# A nanobody on the helical face of HPr

The nanobody covers a mostly helical surface of HPr, a phosphocarrier protein from Actinomycetota. One helix offers basic side chains and another a run of acidic ones, with small hydrophobic patches among them and loops at the edge.

Target sequence: MREEITITNPAGLHARPAAEFVKRAKASASNISVTANDKTVNAKSMLGILKLGATLGTTVTIEVDGDDAGEVLEDFRELLSEEG

Starting nanobody: QVQLQESGGGLVQPGSSLRLSCAASAFLFNLYDMHWVRQAPGKGPEWVSIISSDGGSTNYATSVKGRFSISRDNPSKTLYLQMNSLRPEDSAVYYCARGSIYADPPNWGEAFIKYRGQGTQVTVSS

A model of the two together, with the target as the first chain:
């Protein structure tokens, strides 16, 4: 399952939103990758997520391969939005 | 979207017990604190209880402490409220509500506004 999400959270994928993103990725058994700014990283890597440079207004492509893809994408959509 | 569905309400006599259930879907249930909130006609919402994401910590409003018990089953994505020794003042619509991602400390009001189900009616009457 693949989804494009434009970040409307002012902090982008940095600081607390990045920590919550990686926490959810690690809680899932799915394979999860994130593409932004011509980089693709493992969503379970905090360093990888921070290196994306994904800020407010960036569109990220999230690919989730696993049985919980729907739940994972919903959580990511909420956490990347201004007020979920 | 976060989906929560409460059930188990009904009309009961004072002193009775009821067990409410809340079925959760479309989010990673085991990562969130969960609340029960109730609202009687003509009154504002009243917080009832919280349970931590792993079920290890619980807390209750003083009006229900010792009578109500919150629990959760993370594999089945279900939240429960066991209500014992029910009183007429417990009559209300009961809502489950998911904790917010960024709330620190927990904010049951935000959870009730943003992340609640449709509610289940509990009526305690002779």
């Amino acid at each position: 399952m693949r989804e494009e999400i434009t970040i409307t959270n002012p902090a982008g994928l940095h600081a607390r939103p990045a920590a919550e993103f990686v926490k959810r990725a690690k809680a899932s058994a799915s394979n999860i990758s994130v593409t932004a700014n011509d980089k693709t990283v493992n969503a379970k890597s905090m360093l990888g997520i921070l290196k994306l440079g994904a800020t407010l207004g960036t569109t990220v492509t999230i690919e989730v391969d696993g049985d919980d893809a729907g739940e994972v994408l919903e959580d990511f959509r909420e956490l990347l939005s201004e007020e979920g | 979207q976060v989906q929560l569905q409460e059930s188990g309400g009904g009309l009961v006599q004072p002193g009775s017990s009821l067990r409410l259930s809340c079925a959760a879907s479309a989010f990673l249930f085991n990562l969130y604190d969960m609340h029960w909130v109730r609202q009687a006609p003509g009154k504002g919402p009243e917080w009832v209880s919280i349970i931590s994401s792993d079920g290890g910590s619980t807390n209750y409003a003083t009006s229900v402490k010792g009578r109500f018990s919150i629990s959760r089953d993370n594999p089945s994505k279900t939240l429960y409220l066991q209500m014992n020794s029910l009183r007429p003042e417990d009559s209300a619509v009961y809502y489950c509500a998911r904790g917010s991602i960024y709330a620190d400390p927990p904010n049951w009001g935000e959870a009730f506004i943003k992340y609640r189900g449709q509610g289940t009616q509990v009526t305690v009457s002779s």

Residues are numbered sequentially along each chain, not by an antibody scheme. All structures and binding effects here are computed, not measured. Each step mutates the reference, meaning the best design so far, and is compared with it.

## CDR1 across the helices

Step 1 makes L28Y in CDR1, where Leu28 rests against HPr's Arg24, Val72 and Asp75. Following this mutation, the nanobody is predicted to bind less tightly, and the reference stays. No reliable pose emerges, but a rigid ring may fit poorly between the helices.

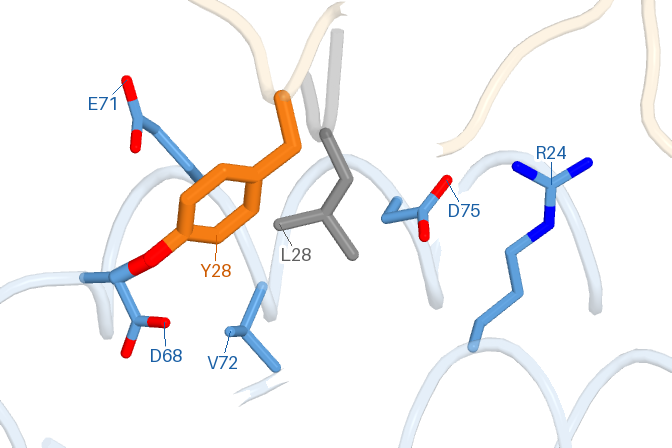
L28Y beside HPr's Arg24, Glu71, Val72 and Asp75, with the old side chain gray, the new one orange and target residues blue. These views use one predicted model apiece and draw its polar contacts as dashes; the description keeps to bonds found in a majority of the models.

Step 2 makes N30K at a CDR1 asparagine with no consistent target contact. There is reason to expect stronger binding, and this variant becomes the reference. Lys30 lies against HPr's Ala27 and hydrogen-bonds to its backbone, probably because lysine spans a gap that asparagine cannot. The nanobody's Ile101 also gains a backbone hydrogen bond to HPr's Arg16.

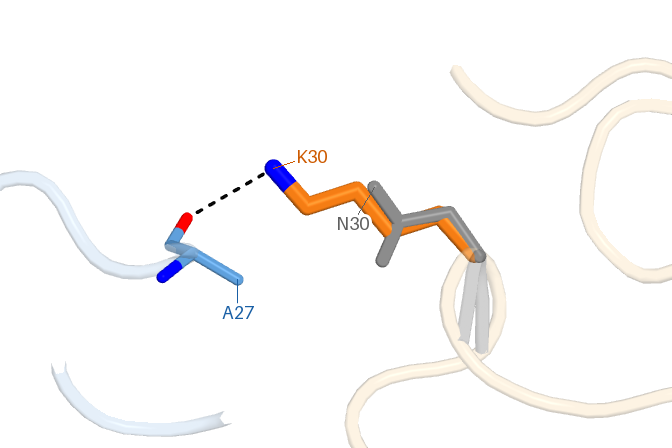
N30K beside HPr's Ala27.

## CDR1 and CDR3 side by side

Step 3 makes L28M+A103P. Leu28 now touches HPr's Arg24, Glu71, Val72 and Asp75, while Ala103 in CDR3 has no regular partner. In this variant the modelled interaction is strengthened, and both mutations are carried forward.

Met28 keeps those contacts, adds HPr's Ala27 and Ser28, and forms a backbone hydrogen bond to HPr's Asp75. Pro103 only grazes HPr's Arg16, and CDR3 loses hydrogen bonds to that residue and to HPr's Leu79. Flexible methionine may settle better between the helices, or proline may stiffen CDR3; the pair cannot tell us which.

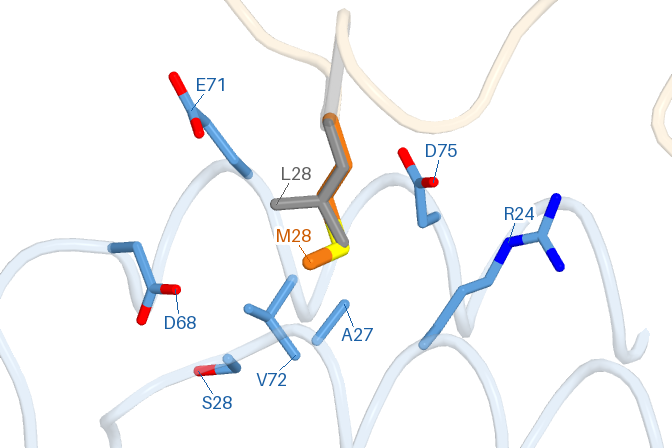
L28M among HPr's Arg24, Ala27, Ser28, Glu71, Val72 and Asp75.

Step 4 makes Y32D+Y102W. Tyr32 in CDR1 hydrogen-bonds to HPr's Arg24 and Asp75, and Tyr102 in CDR3 leans on HPr's Arg16 and Glu20. Predicted affinity falls far below the reference, with no dependable pose. Aspartate may be repelled by HPr's Asp75 and tryptophan may be too bulky, but neither is tested alone.

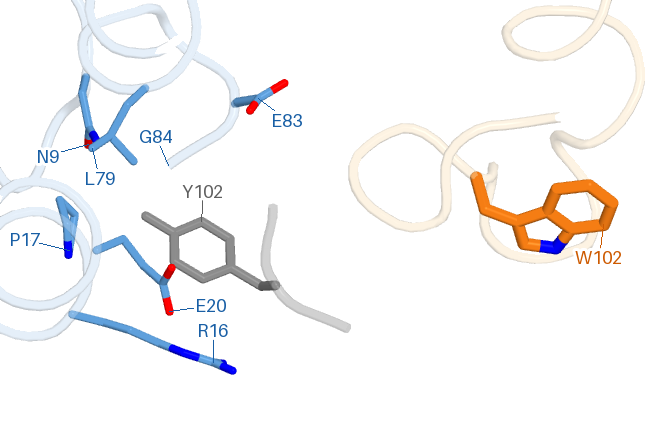
Y102W laid onto the reference pose, near HPr's Asn9, Arg16, Pro17, Glu20 and Leu79.

Step 5 makes A26G+L31F+D104R. In CDR1, Ala26 brushes HPr's Glu71 and Glu74, and Leu31 sits on HPr's Arg24 and Ala27. Asp104 in CDR3 just reaches HPr's Arg16. Following these mutations, the nanobody is predicted to bind more tightly, and all three enter the reference.

Phe31 extends the leucine's contacts to HPr's Lys23, plausibly because a broad ring covers the hydrocarbon stems of lysine and arginine well. Gly26 stays marginal and Arg104 finds no lasting partner. Elsewhere, Tyr102 regains hydrogen bonds to HPr's Asn9 and Leu79 backbone, Pro103 meets HPr's Glu20, and Met28 and Lys30 release HPr's Ala27. The credit belongs to the set.

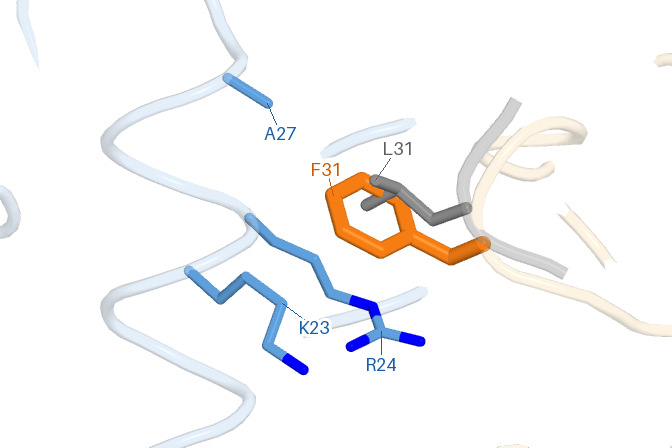
L31F beside HPr's Lys23, Arg24 and Ala27.

Step 6 makes G26A+G99S+P103A. Gly26 skims HPr's Glu71 and Glu74, Gly99 in CDR3 has no stable contact, and Pro103 rests on HPr's Glu20. There is reason to expect weaker binding, so the set is dropped. Ala103 merely brushes HPr's Arg16, while Ala26 and Ser99 add no contacts. Ile101 gains contact with HPr's Arg24, but Tyr115 loses its hydrogen bond to HPr's Glu78. Losing proline's packing or rigidity is one possible cause.

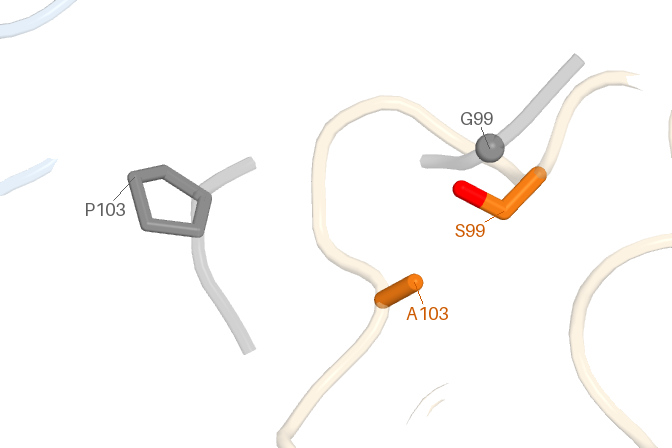
P103A and G99S, with the reference nanobody laid onto the variant's pose.

## Along the acidic helix

Step 7 makes K114L+Y115L at the end of CDR3, where Lys114 grazes HPr's Gly84 and Tyr115 hydrogen-bonds to HPr's Glu78. In this variant the computed interaction is greatly weakened, and the pose is uncertain. Trading a positive charge and a hydroxyl for plain hydrocarbon probably suits this acidic region poorly.

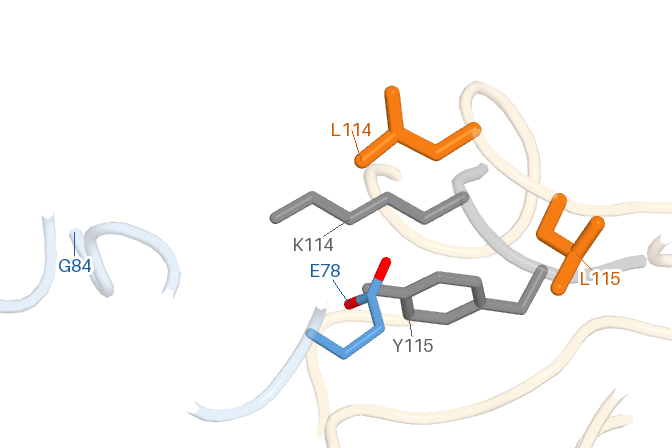
K114L+Y115L with HPr's Glu78 and Gly84.

Step 8 makes F27R+M28H+E110H. Phe27 lightly touches HPr's Glu71 and Asp75, Met28 nestles among HPr's Arg24, Glu71, Val72 and Asp75, and Glu110 in CDR3 has no steady partner. Predicted affinity drops sharply, leaving no trustworthy pose. Histidine's polar ring may be a poor substitute for methionine, though either other mutation could matter.

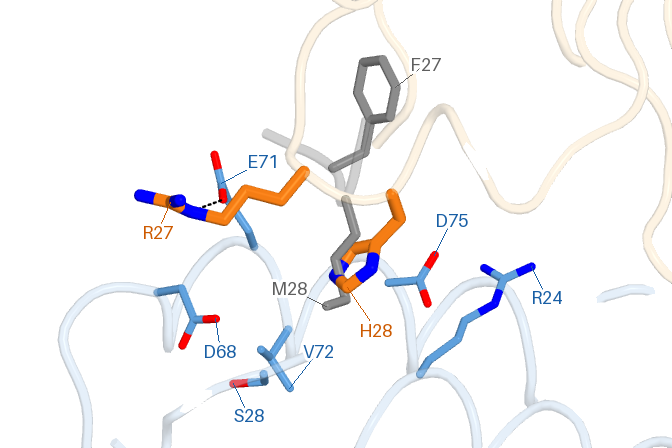
M28H and F27R near HPr's Arg24, Glu71, Val72 and Asp75.

Step 9 makes I101Y in CDR3, where Ile101 lies against HPr's Asp75, Glu78 and Leu79. Following this mutation, the nanobody is predicted to bind far less tightly and cannot be placed with confidence. The patch around HPr's Leu79 seems to prefer a compact hydrophobic side chain to a long, hydroxyl-tipped ring.

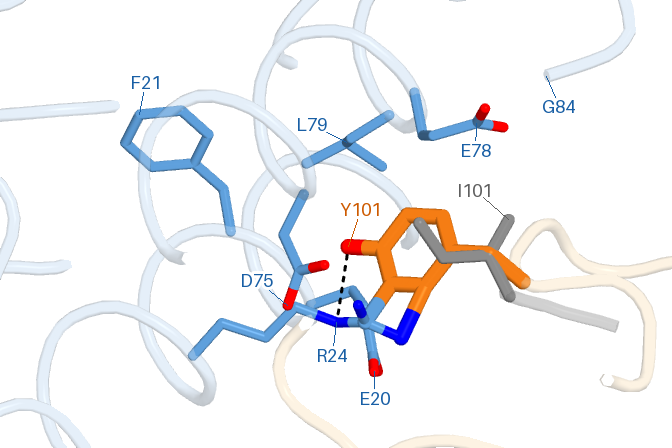
I101Y among HPr's Glu20, Phe21, Arg24, Asp75, Glu78 and Leu79.

## The basic helix and its neighbors

Step 10 makes F31D+Y102K. Phe31 covers HPr's Lys23, Arg24 and Ala27. Tyr102 fits against HPr's Arg16, Pro17, Leu79 and Glu83, hydrogen-bonding to the target's Asn9 and Leu79 backbone. There is reason to expect much weaker binding, and no convincing complex results. Opposite charges lie near both new side chains, yet apparently cannot make up for the lost aromatic surfaces.

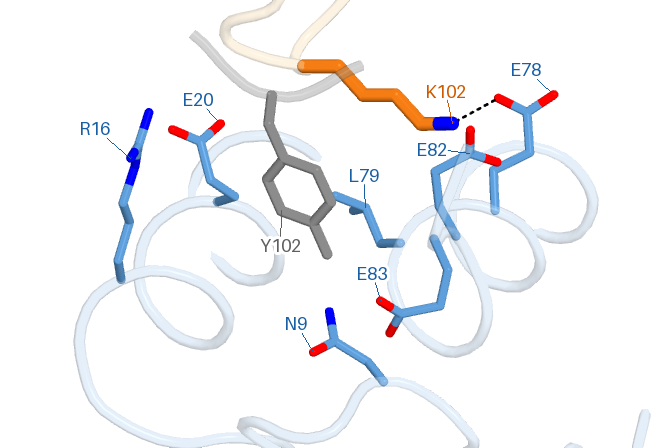
Y102K near HPr's Asn9, Arg16, Glu20, Leu79 and Glu83.

Step 11 makes Y102R alone, replacing that same tyrosine beside HPr's Asn9 and Arg16. In this variant the modelled interaction is greatly weakened, with no settled pose. Arginine can donate hydrogen bonds, but it probably cannot reproduce the ring's fit, and HPr's Arg16 may repel it.

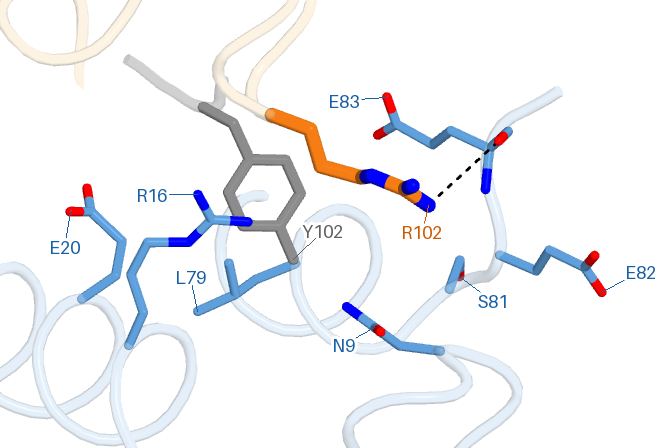
Y102R near HPr's Asn9, Arg16, Glu20, Leu79 and Glu83.

Step 12 makes M28Y, where Met28 contacts HPr's Arg24, Glu71, Val72 and Asp75. Predicted affinity is far below the reference. Tyr28 still touches HPr's Val72 and now hydrogen-bonds to HPr's Asp68, but gives up the other contacts, including the backbone hydrogen bond. Together with step 1, this suggests that the ring cannot sit where an aliphatic chain does, and that a new hydrogen bond does not repay the loss.

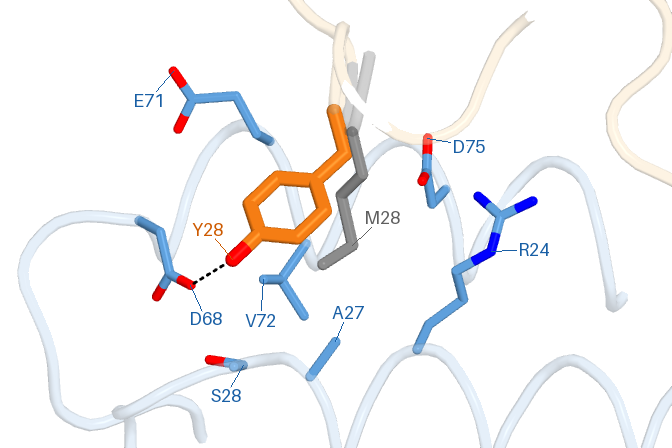
M28Y among HPr's Arg24, Asp68, Glu71, Val72 and Asp75.

Step 13 makes Y32K+Y102T+P103Q. Tyr32 hydrogen-bonds to HPr's Arg24 and Asp75, Tyr102 occupies its site by HPr's Asn9 and Leu79, and Pro103 touches HPr's Glu20. Following these mutations, the nanobody is predicted to bind far less tightly. Without a reliable pose the cause stays open, though removing both tyrosines likely costs packing and hydrogen bonds.

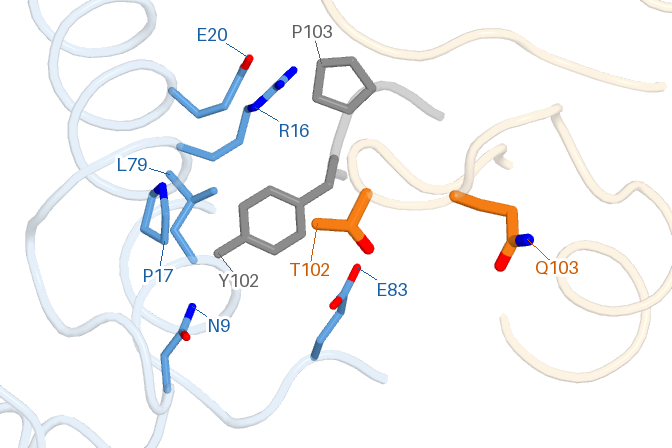
Y102T and P103Q laid onto the reference pose, near HPr's Asn9, Arg16, Glu20 and Leu79.

## In and around CDR3

Step 14 makes P103Y, replacing only the proline that rests on HPr's Glu20. There is reason to expect weaker binding, so the reference remains that of step 5. Despite its size, Tyr103 makes no persistent target contact. As in step 6, proline's close fit or its restraint on the loop may be missed.

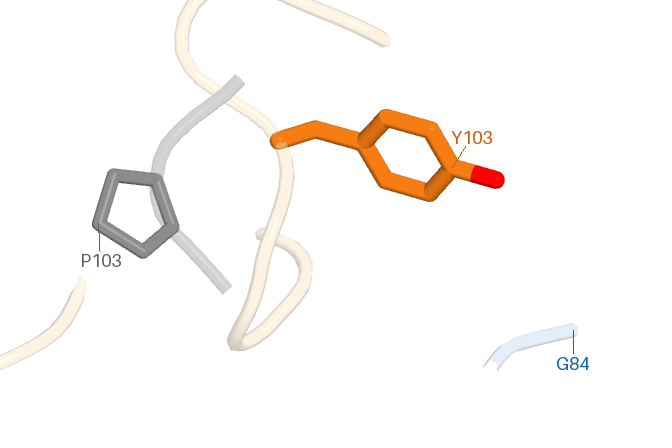
P103Y with HPr's Gly84, the reference nanobody laid onto the variant's pose.

Step 15 makes G99S alone, at a glycine with no regular hold on the target. In this variant the computed interaction is strengthened, and it becomes the reference. Ser99 has no steady contact either. Ile101 gains HPr's Arg24, while Pro103 leaves HPr's Glu20 and Tyr115 loses its hydrogen bond to HPr's Glu78.

These contacts do not explain the gain, although serine may steady the loop. The loss in step 6 now points to G26A, P103A or their interplay with the serine: a useful mutation can hide in an unfavorable set.

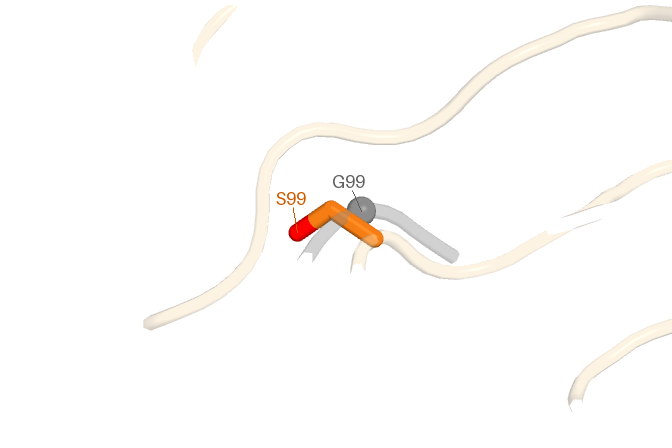
G99S, with no target residue close enough to be drawn.

Step 16 makes G26N+F31I+S100T. Gly26 skirts HPr's Gly70, Glu71 and Glu74, Phe31 covers HPr's Lys23, Arg24 and Ala27, and Ser100 has no consistent partner. Predicted affinity is greatly diminished.

Ile31 keeps only HPr's Arg24, Asn26 grazes HPr's Glu74, and Thr100 stays unengaged. Met28 and Lys30 recover contacts around HPr's Ala27, but the nanobody's Val2, Ile101 and Tyr102 each lose an interaction. Reduced coverage at position 31 is a plausible contributor, consistent with step 5 but not isolated.

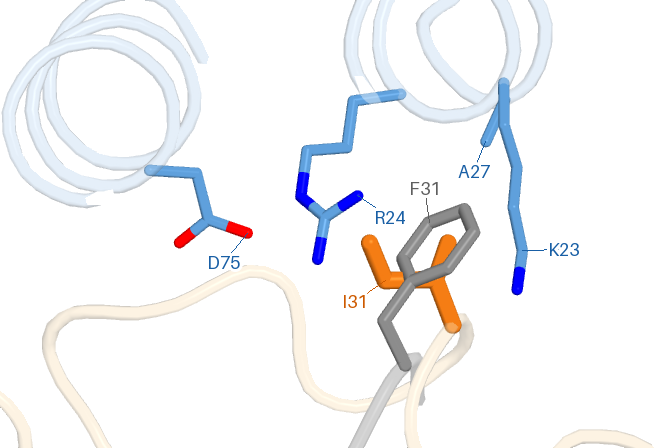
F31I beside HPr's Lys23, Arg24, Ala27 and Asp75.

Step 17 makes Y102V, where Tyr102 still touches HPr's Asn9, Arg16, Pro17, Leu79 and Glu83. Following this mutation, the nanobody is predicted to bind far less tightly. Val102 scarcely reaches HPr's Glu83, although Pro103 now meets HPr's Arg16. Valine is probably too short to fill the site, and its side chain cannot hydrogen-bond.

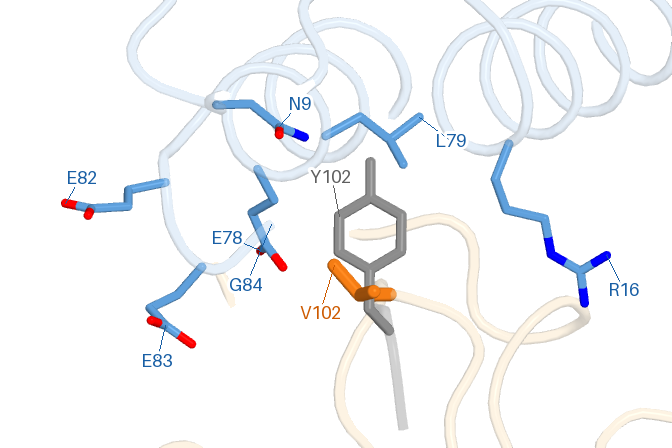
Y102V near HPr's Asn9, Arg16, Leu79 and Glu83.

## The whole interface

The best design is the reference from step 15, carrying A26G+L28M+N30K+L31F+G99S+A103P+D104R. It is predicted to bind far better than the start, and its interface is modelled with confidence.

Final nanobody: QVQLQESGGGLVQPGSSLRLSCAASGFMFKFYDMHWVRQAPGKGPEWVSIISSDGGSTNYATSVKGRFSISRDNPSKTLYLQMNSLRPEDSAVYYCARSSIYPRPPNWGEAFIKYRGQGTQVTVSS

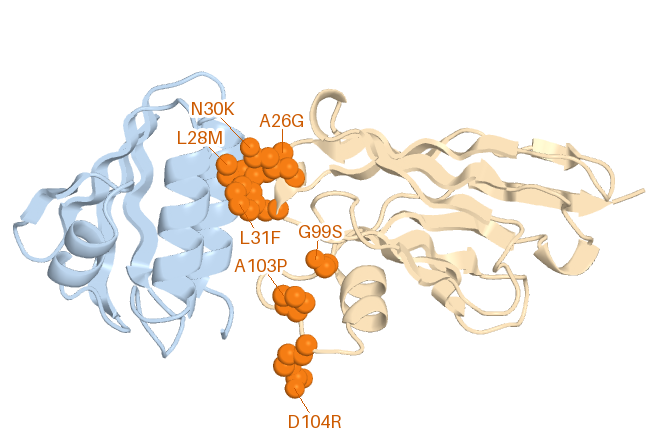
The final complex, with HPr pale blue, the nanobody pale orange and side chains that differ from the start as orange spheres.

In CDR1, the predictions favor a flexible hydrophobic chain such as Met28 between the helices, Phe31 over the basic side chains, and Tyr32 hydrogen-bonded to HPr's Asp75, though these particular choices rest on grouped mutations. In CDR3, single mutations support compact Ile101 against HPr's Leu79 and Tyr102, which combines ring packing with hydrogen bonds. The nanobody's Lys77 and Arg98 form salt bridges with HPr's Glu71 and Glu78 respectively, and its Gln1 and Val2 meet HPr's Glu74, but none of these is varied.

The predictions also favor Lys30, Ser99 and Pro103 in the nanobody, although none holds a firm target contact in the final model. They disfavor tyrosine at 28, 101 or 103, charged or small replacements at 102, and paired leucines at 114 and 115. For all its charge, this surface appears to want closely fitting hydrophobic and aromatic side chains, backed by polar partners for its acidic helix.